# An antibody against a four-helix bundle

How does an antibody grip a helix whose small, nonpolar side chains lie among charged ones, beside a flexible, arginine-rich tail? It must cover the greasy surface without leaving charges buried and unpaired. That is the problem posed by this four-helix bundle protein from a Deltaproteobacteria bacterium.

Target: MGLRVMDEIVSLAVDISRVVCETRAHNGELASQLQRAWCQMATNTGEAQLRRGAKGNNRFDDALGEAKETYAALRYAAACQYADIDAELLRRVDGVAAVLYCLARRPQRG

Starting antibody Fv: VH: QVQLQESGPGLVAPSQSLSITCTVSGFSLTDALINWVRQPPGKGLEWLGMILLLGSTSYNSALKSRLSISKDNSKSQVFLKMNSLHTDDTARYYCARIEGFALSYWGQGTTLTVSS VL: DIVLTQSPASLSASVGETVTITCRASGNIDNYLAWYQQKQGKSPQLLVYYANFLADGVPSRFSGSGSGTQYSLKINSLQPEDFGSYYCQHLSGPSSTFGGGTKLEIK

Every structure and outcome here is computed, with no assay behind it. H: and L: mark the antibody's heavy and light chains, each numbered sequentially; unprefixed residues are the target's. Each variant makes one replacement in the running best.

## The heavy chain on the helix

H:Leu53, in CDR-H2, packs against Ala97 and Tyr101 and hydrogen-bonds to Asp94 through its backbone. Does H:Leu53→His undermine what the starting design does well?

Result: Yes, predicted binding falls sharply. Histidine keeps only the Ala97 contact, and the salt bridge from H:Asp31 to Arg105 disappears. A flat, polar ring probably fits this spot poorly.

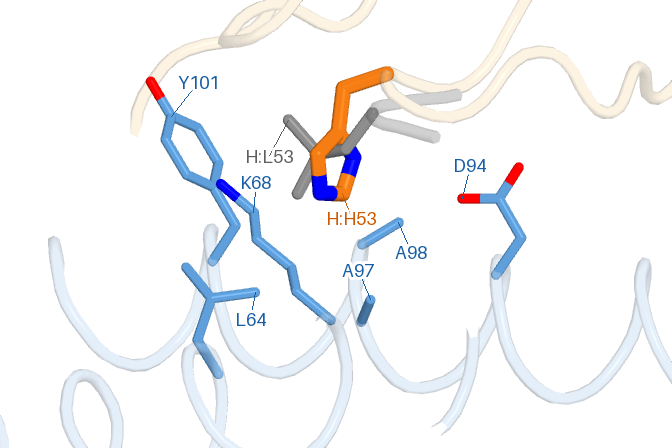
H:Leu53→His near Asp94, Ala97 and Tyr101, with the old side chain gray, the new one orange and target residues blue. Here and below, any dashes link polar atoms that lie close in one sampled model; the discussion ignores those that don't recur across predictions.

H:Ile98, in CDR-H3, only grazes Tyr101 and Cys102. What would you expect H:Ile98→Met to do to binding?

Result: Probably strengthen it, and this variant becomes the running best. Methionine settles against Cys102, plausibly because its unbranched chain reaches farther. Neighbouring H:Glu99 engages Pro107 and the Gln108 backbone, while L:Phe53 leaves the tail.

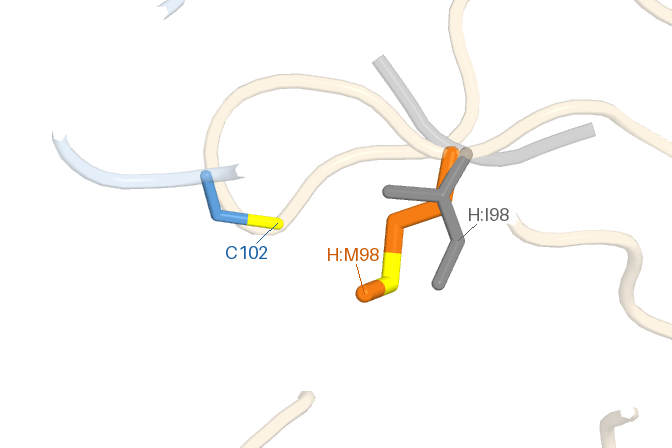
H:Ile98→Met beside Cys102.

H:Leu33, in CDR-H1, rests on Ala98 and Tyr101. If we introduce H:Leu33→Ala, should the binder improve?

Result: No, expect a steep decline. Alanine makes no lasting contact, and the links from H:Asp31 to Arg105 and H:Arg97 to Tyr101 vanish. A methyl group seems too short to reach the helix.

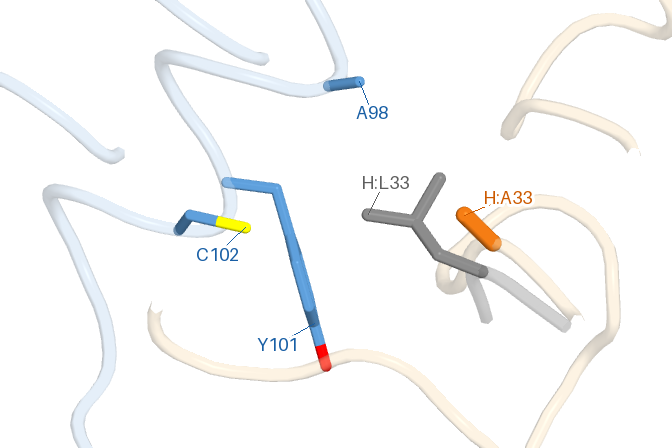
H:Leu33→Ala near Ala98, Tyr101 and Cys102.

## The target's termini and CDR-H1

The framework residue L:Tyr49 lies against Arg106 and Pro107. What happens to affinity with L:Tyr49→Lys?

Result: Predicted affinity holds steady. Lysine merely brushes Pro107 and H:Glu99 loses the tail, but L:Tyr50 takes up Arg106 and Pro107, perhaps compensating.

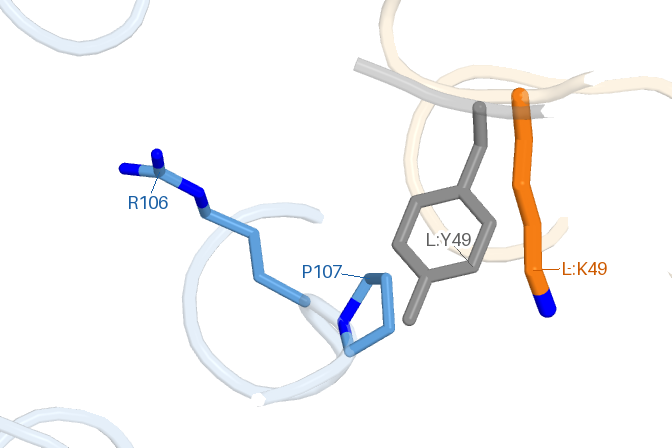
L:Tyr49→Lys beside Arg106 and Pro107.

L:Tyr32, in CDR-L1, touches Gly2 and Leu3 at the target's N-terminus. Suppose you are deciding whether to order L:Tyr32→Pro. Does it bind better or worse than the running best?

Result: Neither; the prediction is about the same. Proline has no persistent target contact, which suggests that packing on this terminus contributes little.

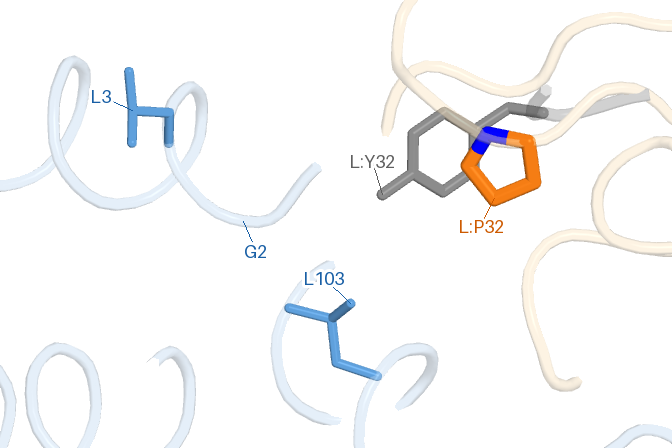
L:Tyr32→Pro near Gly2, Leu3 and Leu103.

H:Asp31, in CDR-H1, forms a salt bridge with Arg105 and a backbone hydrogen bond to Tyr101. With H:Asp31→Leu, does the binder hold on any differently?

Result: Yes, its modelled hold weakens. The backbone bond survives, but leucine cannot pair with arginine, and H:Arg97 loses its bond to Tyr101. The negative charge appears useful here.

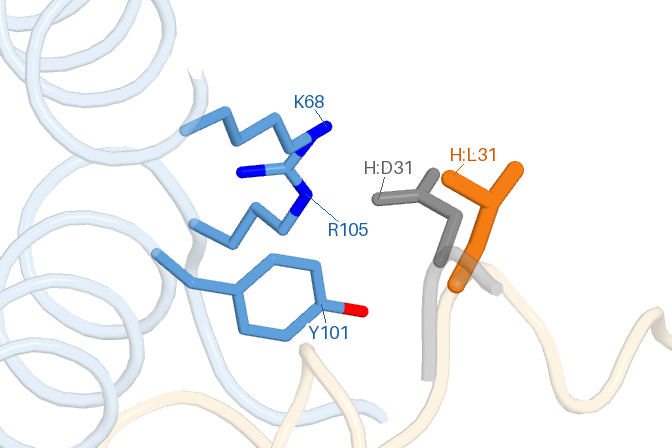
H:Asp31→Leu near Lys68, Tyr101 and Arg105.

Return to H:Leu33, lying on Ala98 and Tyr101. Does H:Leu33→Val undermine the running best?

Result: Yes, predicted binding drops, though less than with alanine. Valine scarcely reaches either residue, and H:Asp31 trades Arg105 for Lys68. The order of leucine, valine and alanine suggests that reach matters as well as greasiness.

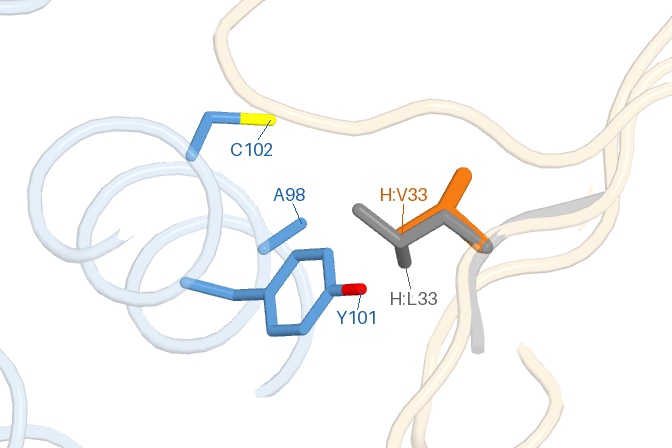
H:Leu33→Val near Ala98, Tyr101 and Cys102.

## The base of CDR-H3 and CDR-H2

H:Ser104, in CDR-H3, touches Pro107 and Gln108 and shares a backbone hydrogen bond with Gly110. What would you expect of H:Ser104→Asn?

Result: Probably no change in binding. Asparagine keeps Pro107 and bonds to the Gln108 backbone instead. The tail seems able to accommodate either small polar residue.

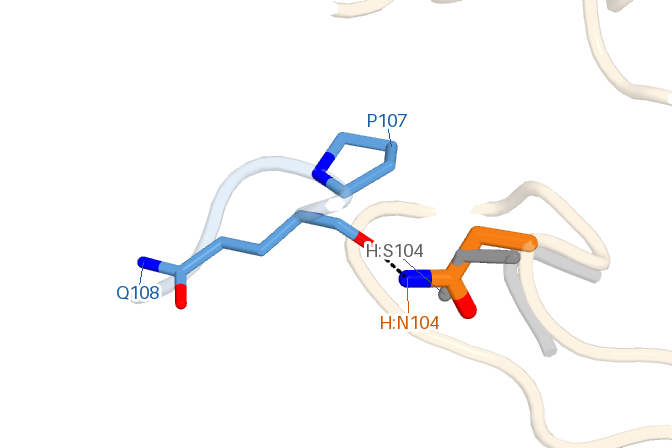
H:Ser104→Asn beside Pro107 and Gln108.

Next door, H:Tyr105 packs against Gly110. Should H:Tyr105→Phe improve the binder?

Result: No, expect no meaningful change. Phenylalanine touches Gln108 as well as Gly110, so the hydroxyl looks dispensable in this design.

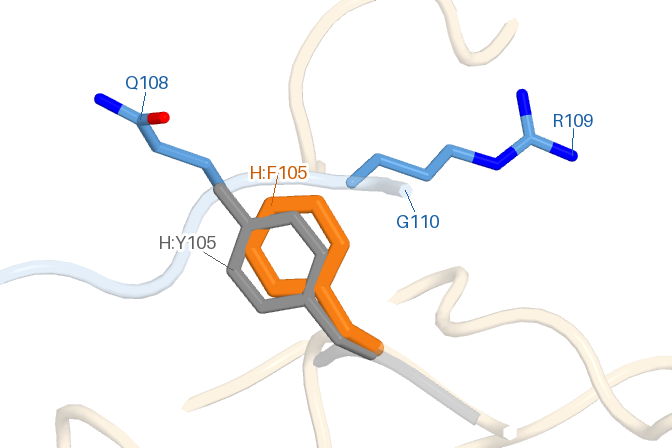
H:Tyr105→Phe near Gln108, Arg109 and Gly110.

H:Leu52, in CDR-H2, leans on Asp94. What happens to affinity when we introduce H:Leu52→Phe?

Result: Computed affinity stays level. The ring adds Gly95 and Ala98 to its contacts, so there appears to be room, but the contacts do not explain why nothing is gained.

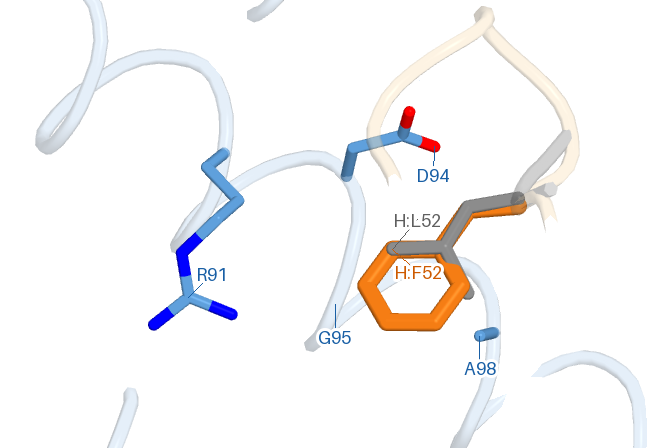
H:Leu52→Phe near Asp94, Gly95 and Ala98.

Its neighbour H:Leu53 still sits on Ala97 and Tyr101, with its backbone bonded to Asp94. Would H:Leu53→Phe bind better or worse?

Result: Far worse, in the prediction. Phenylalanine keeps those contacts and adds Ala98, yet H:Asp31 loses Tyr101 and swaps Arg105 for Lys68, and H:Arg97 loses Tyr101 too. Both rings tried here cost the Arg105 salt bridge, suggesting that their shape disturbs the surrounding interface.

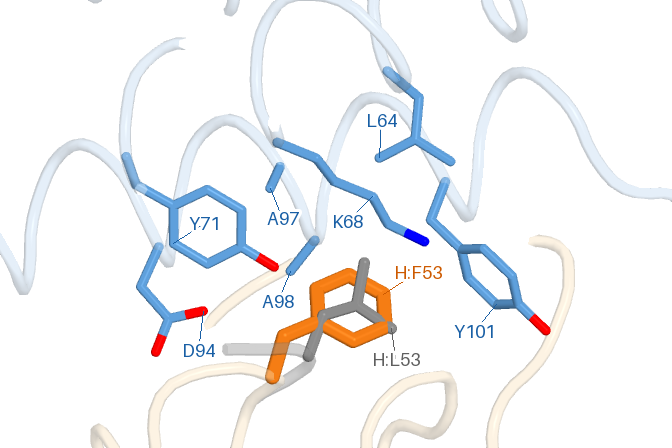
H:Leu53→Phe near Asp94, Ala97, Ala98 and Tyr101.

## Light and heavy chains around the helix

L:Gly93, in CDR-L3, has no lasting contact with the target. If we swap in L:Gly93→Ile, does the grip change?

Result: Yes, it is predicted to hold on better, and this becomes the running best. Isoleucine packs against Gly95, Ala98 and Val99, probably covering nonpolar helix surface that glycine leaves open.

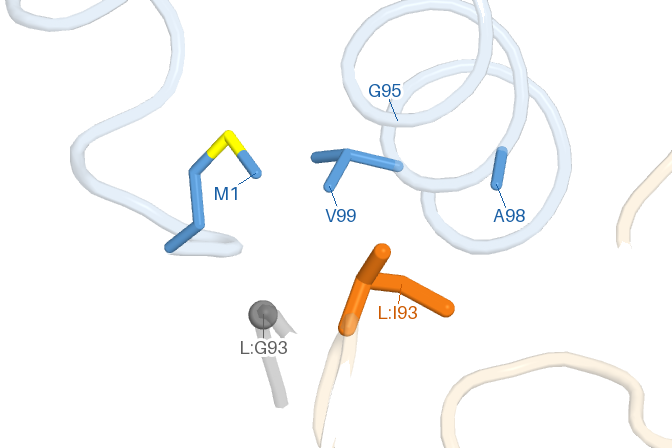
L:Gly93→Ile near Gly95, Ala98 and Val99.

L:Phe53, in CDR-L2, currently makes no steady target contact. Does L:Phe53→Tyr undermine the running best?

Result: No, predicted binding keeps pace. Tyrosine also stays clear of the target, so its hydroxyl presumably finds no partner there.

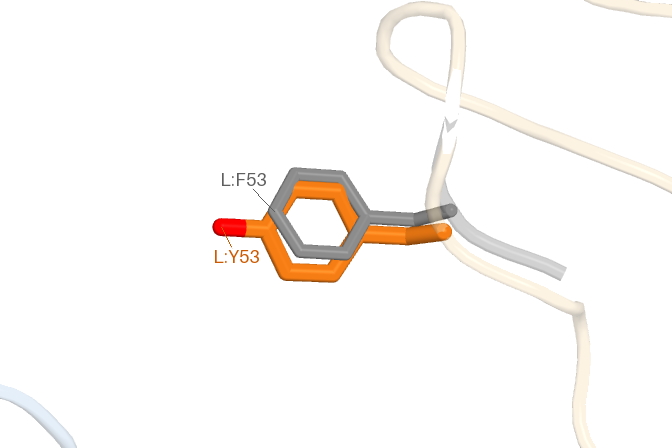
L:Phe53→Tyr, with no target residue close enough to draw.

H:Met98 packs against Cys102. What would you expect H:Met98→Lys to do?

Result: Probably weaken binding greatly. Lysine hardly meets Cys102, the antibody shifts on the target, H:Glu99 loses the tail and H:Asp31 loses Arg105. Lysine has the length, but its charge is likely costly in a nonpolar spot close to arginines.

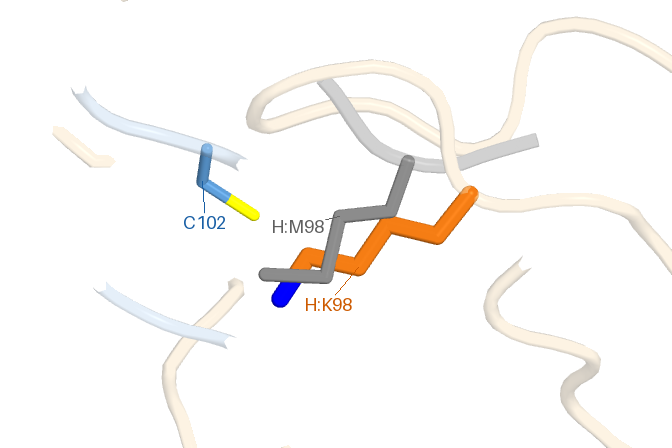
H:Met98→Lys beside Cys102.

L:Tyr49 now rests on Pro107 alone. Should we expect L:Tyr49→Leu to improve the binder?

Result: No, predicted binding is essentially unchanged. Leucine keeps Pro107, while L:Tyr50 and L:Phe53 gain tail contacts and H:Glu99 and H:Ala102 lose theirs. As with lysine, the tail seems simply to change partners.

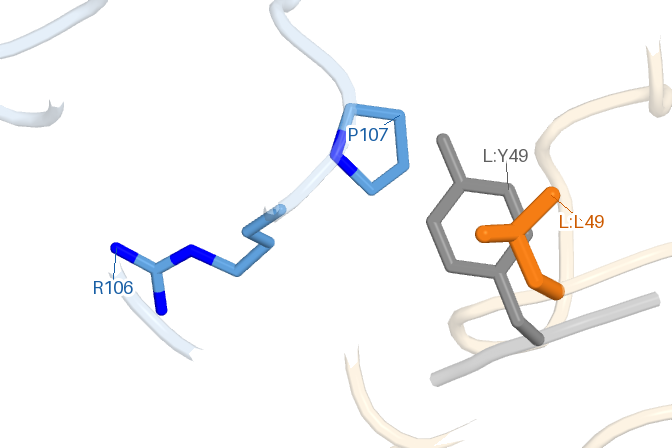
L:Tyr49→Leu beside Arg106 and Pro107.

H:Leu54, in CDR-H2, packs against Tyr71 and Asp94, with a backbone hydrogen bond to the latter. What happens to affinity with H:Leu54→Phe?

Result: Predicted affinity rises, and the replacement is kept. Phenylalanine preserves those contacts and adds Lys68, while the H:Leu53 backbone gains a bond to Asp94. The broad ring plausibly suits a surface formed by tyrosine and lysine's hydrocarbon stem.

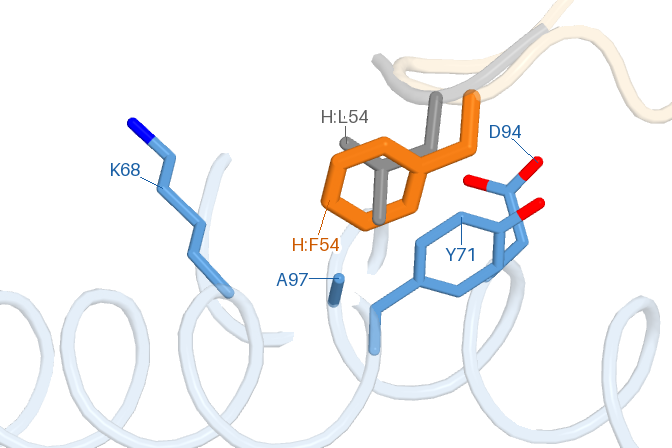
H:Leu54→Phe near Lys68, Tyr71 and Asp94.

## The whole interface

The best design overall carries H:Ile98→Met, L:Gly93→Ile and H:Leu54→Phe. It is predicted to bind far better than the start, with a confidently modelled interface.

Final design: VH: QVQLQESGPGLVAPSQSLSITCTVSGFSLTDALINWVRQPPGKGLEWLGMILLFGSTSYNSALKSRLSISKDNSKSQVFLKMNSLHTDDTARYYCARMEGFALSYWGQGTTLTVSS VL: DIVLTQSPASLSASVGETVTITCRASGNIDNYLAWYQQKQGKSPQLLVYYANFLADGVPSRFSGSGSGTQYSLKINSLQPEDFGSYYCQHLSIPSSTFGGGTKLEIK

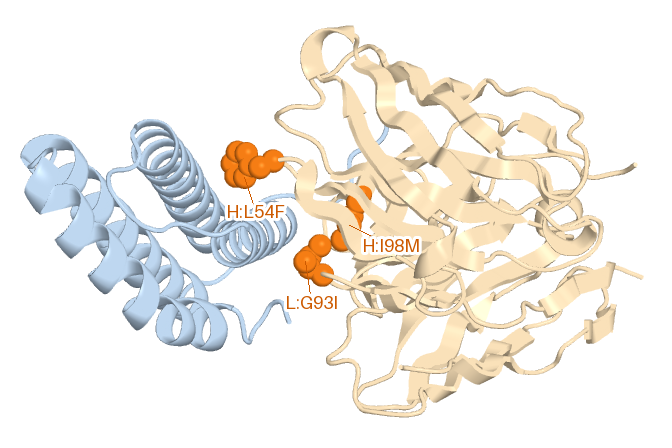
The final complex, with the target pale blue, the binder pale orange and side chains that differ from the start as orange spheres.

What, then, does this target want? The predictions favor well-fitted nonpolar side chains along the helix from Gly95 to Cys102: leucine at H:33 and H:53, methionine at H:98 and isoleucine at L:93. They favor an aromatic ring at H:54, against Lys68 and Tyr71, and aspartate at H:31, which pairs with Lys68 and Arg105 in the final model. The CDR-H2 backbone also hydrogen-bonds to Asp94, an arrangement probably worth preserving.

They disfavor shortening H:33, putting a ring at H:53, placing a positive charge at H:98 or removing the charge at H:31. Replacements around the target's termini, at L:32, L:49, L:53, H:104 and H:105, make little predicted difference, so the helical surface looks the more rewarding place to refine the fit.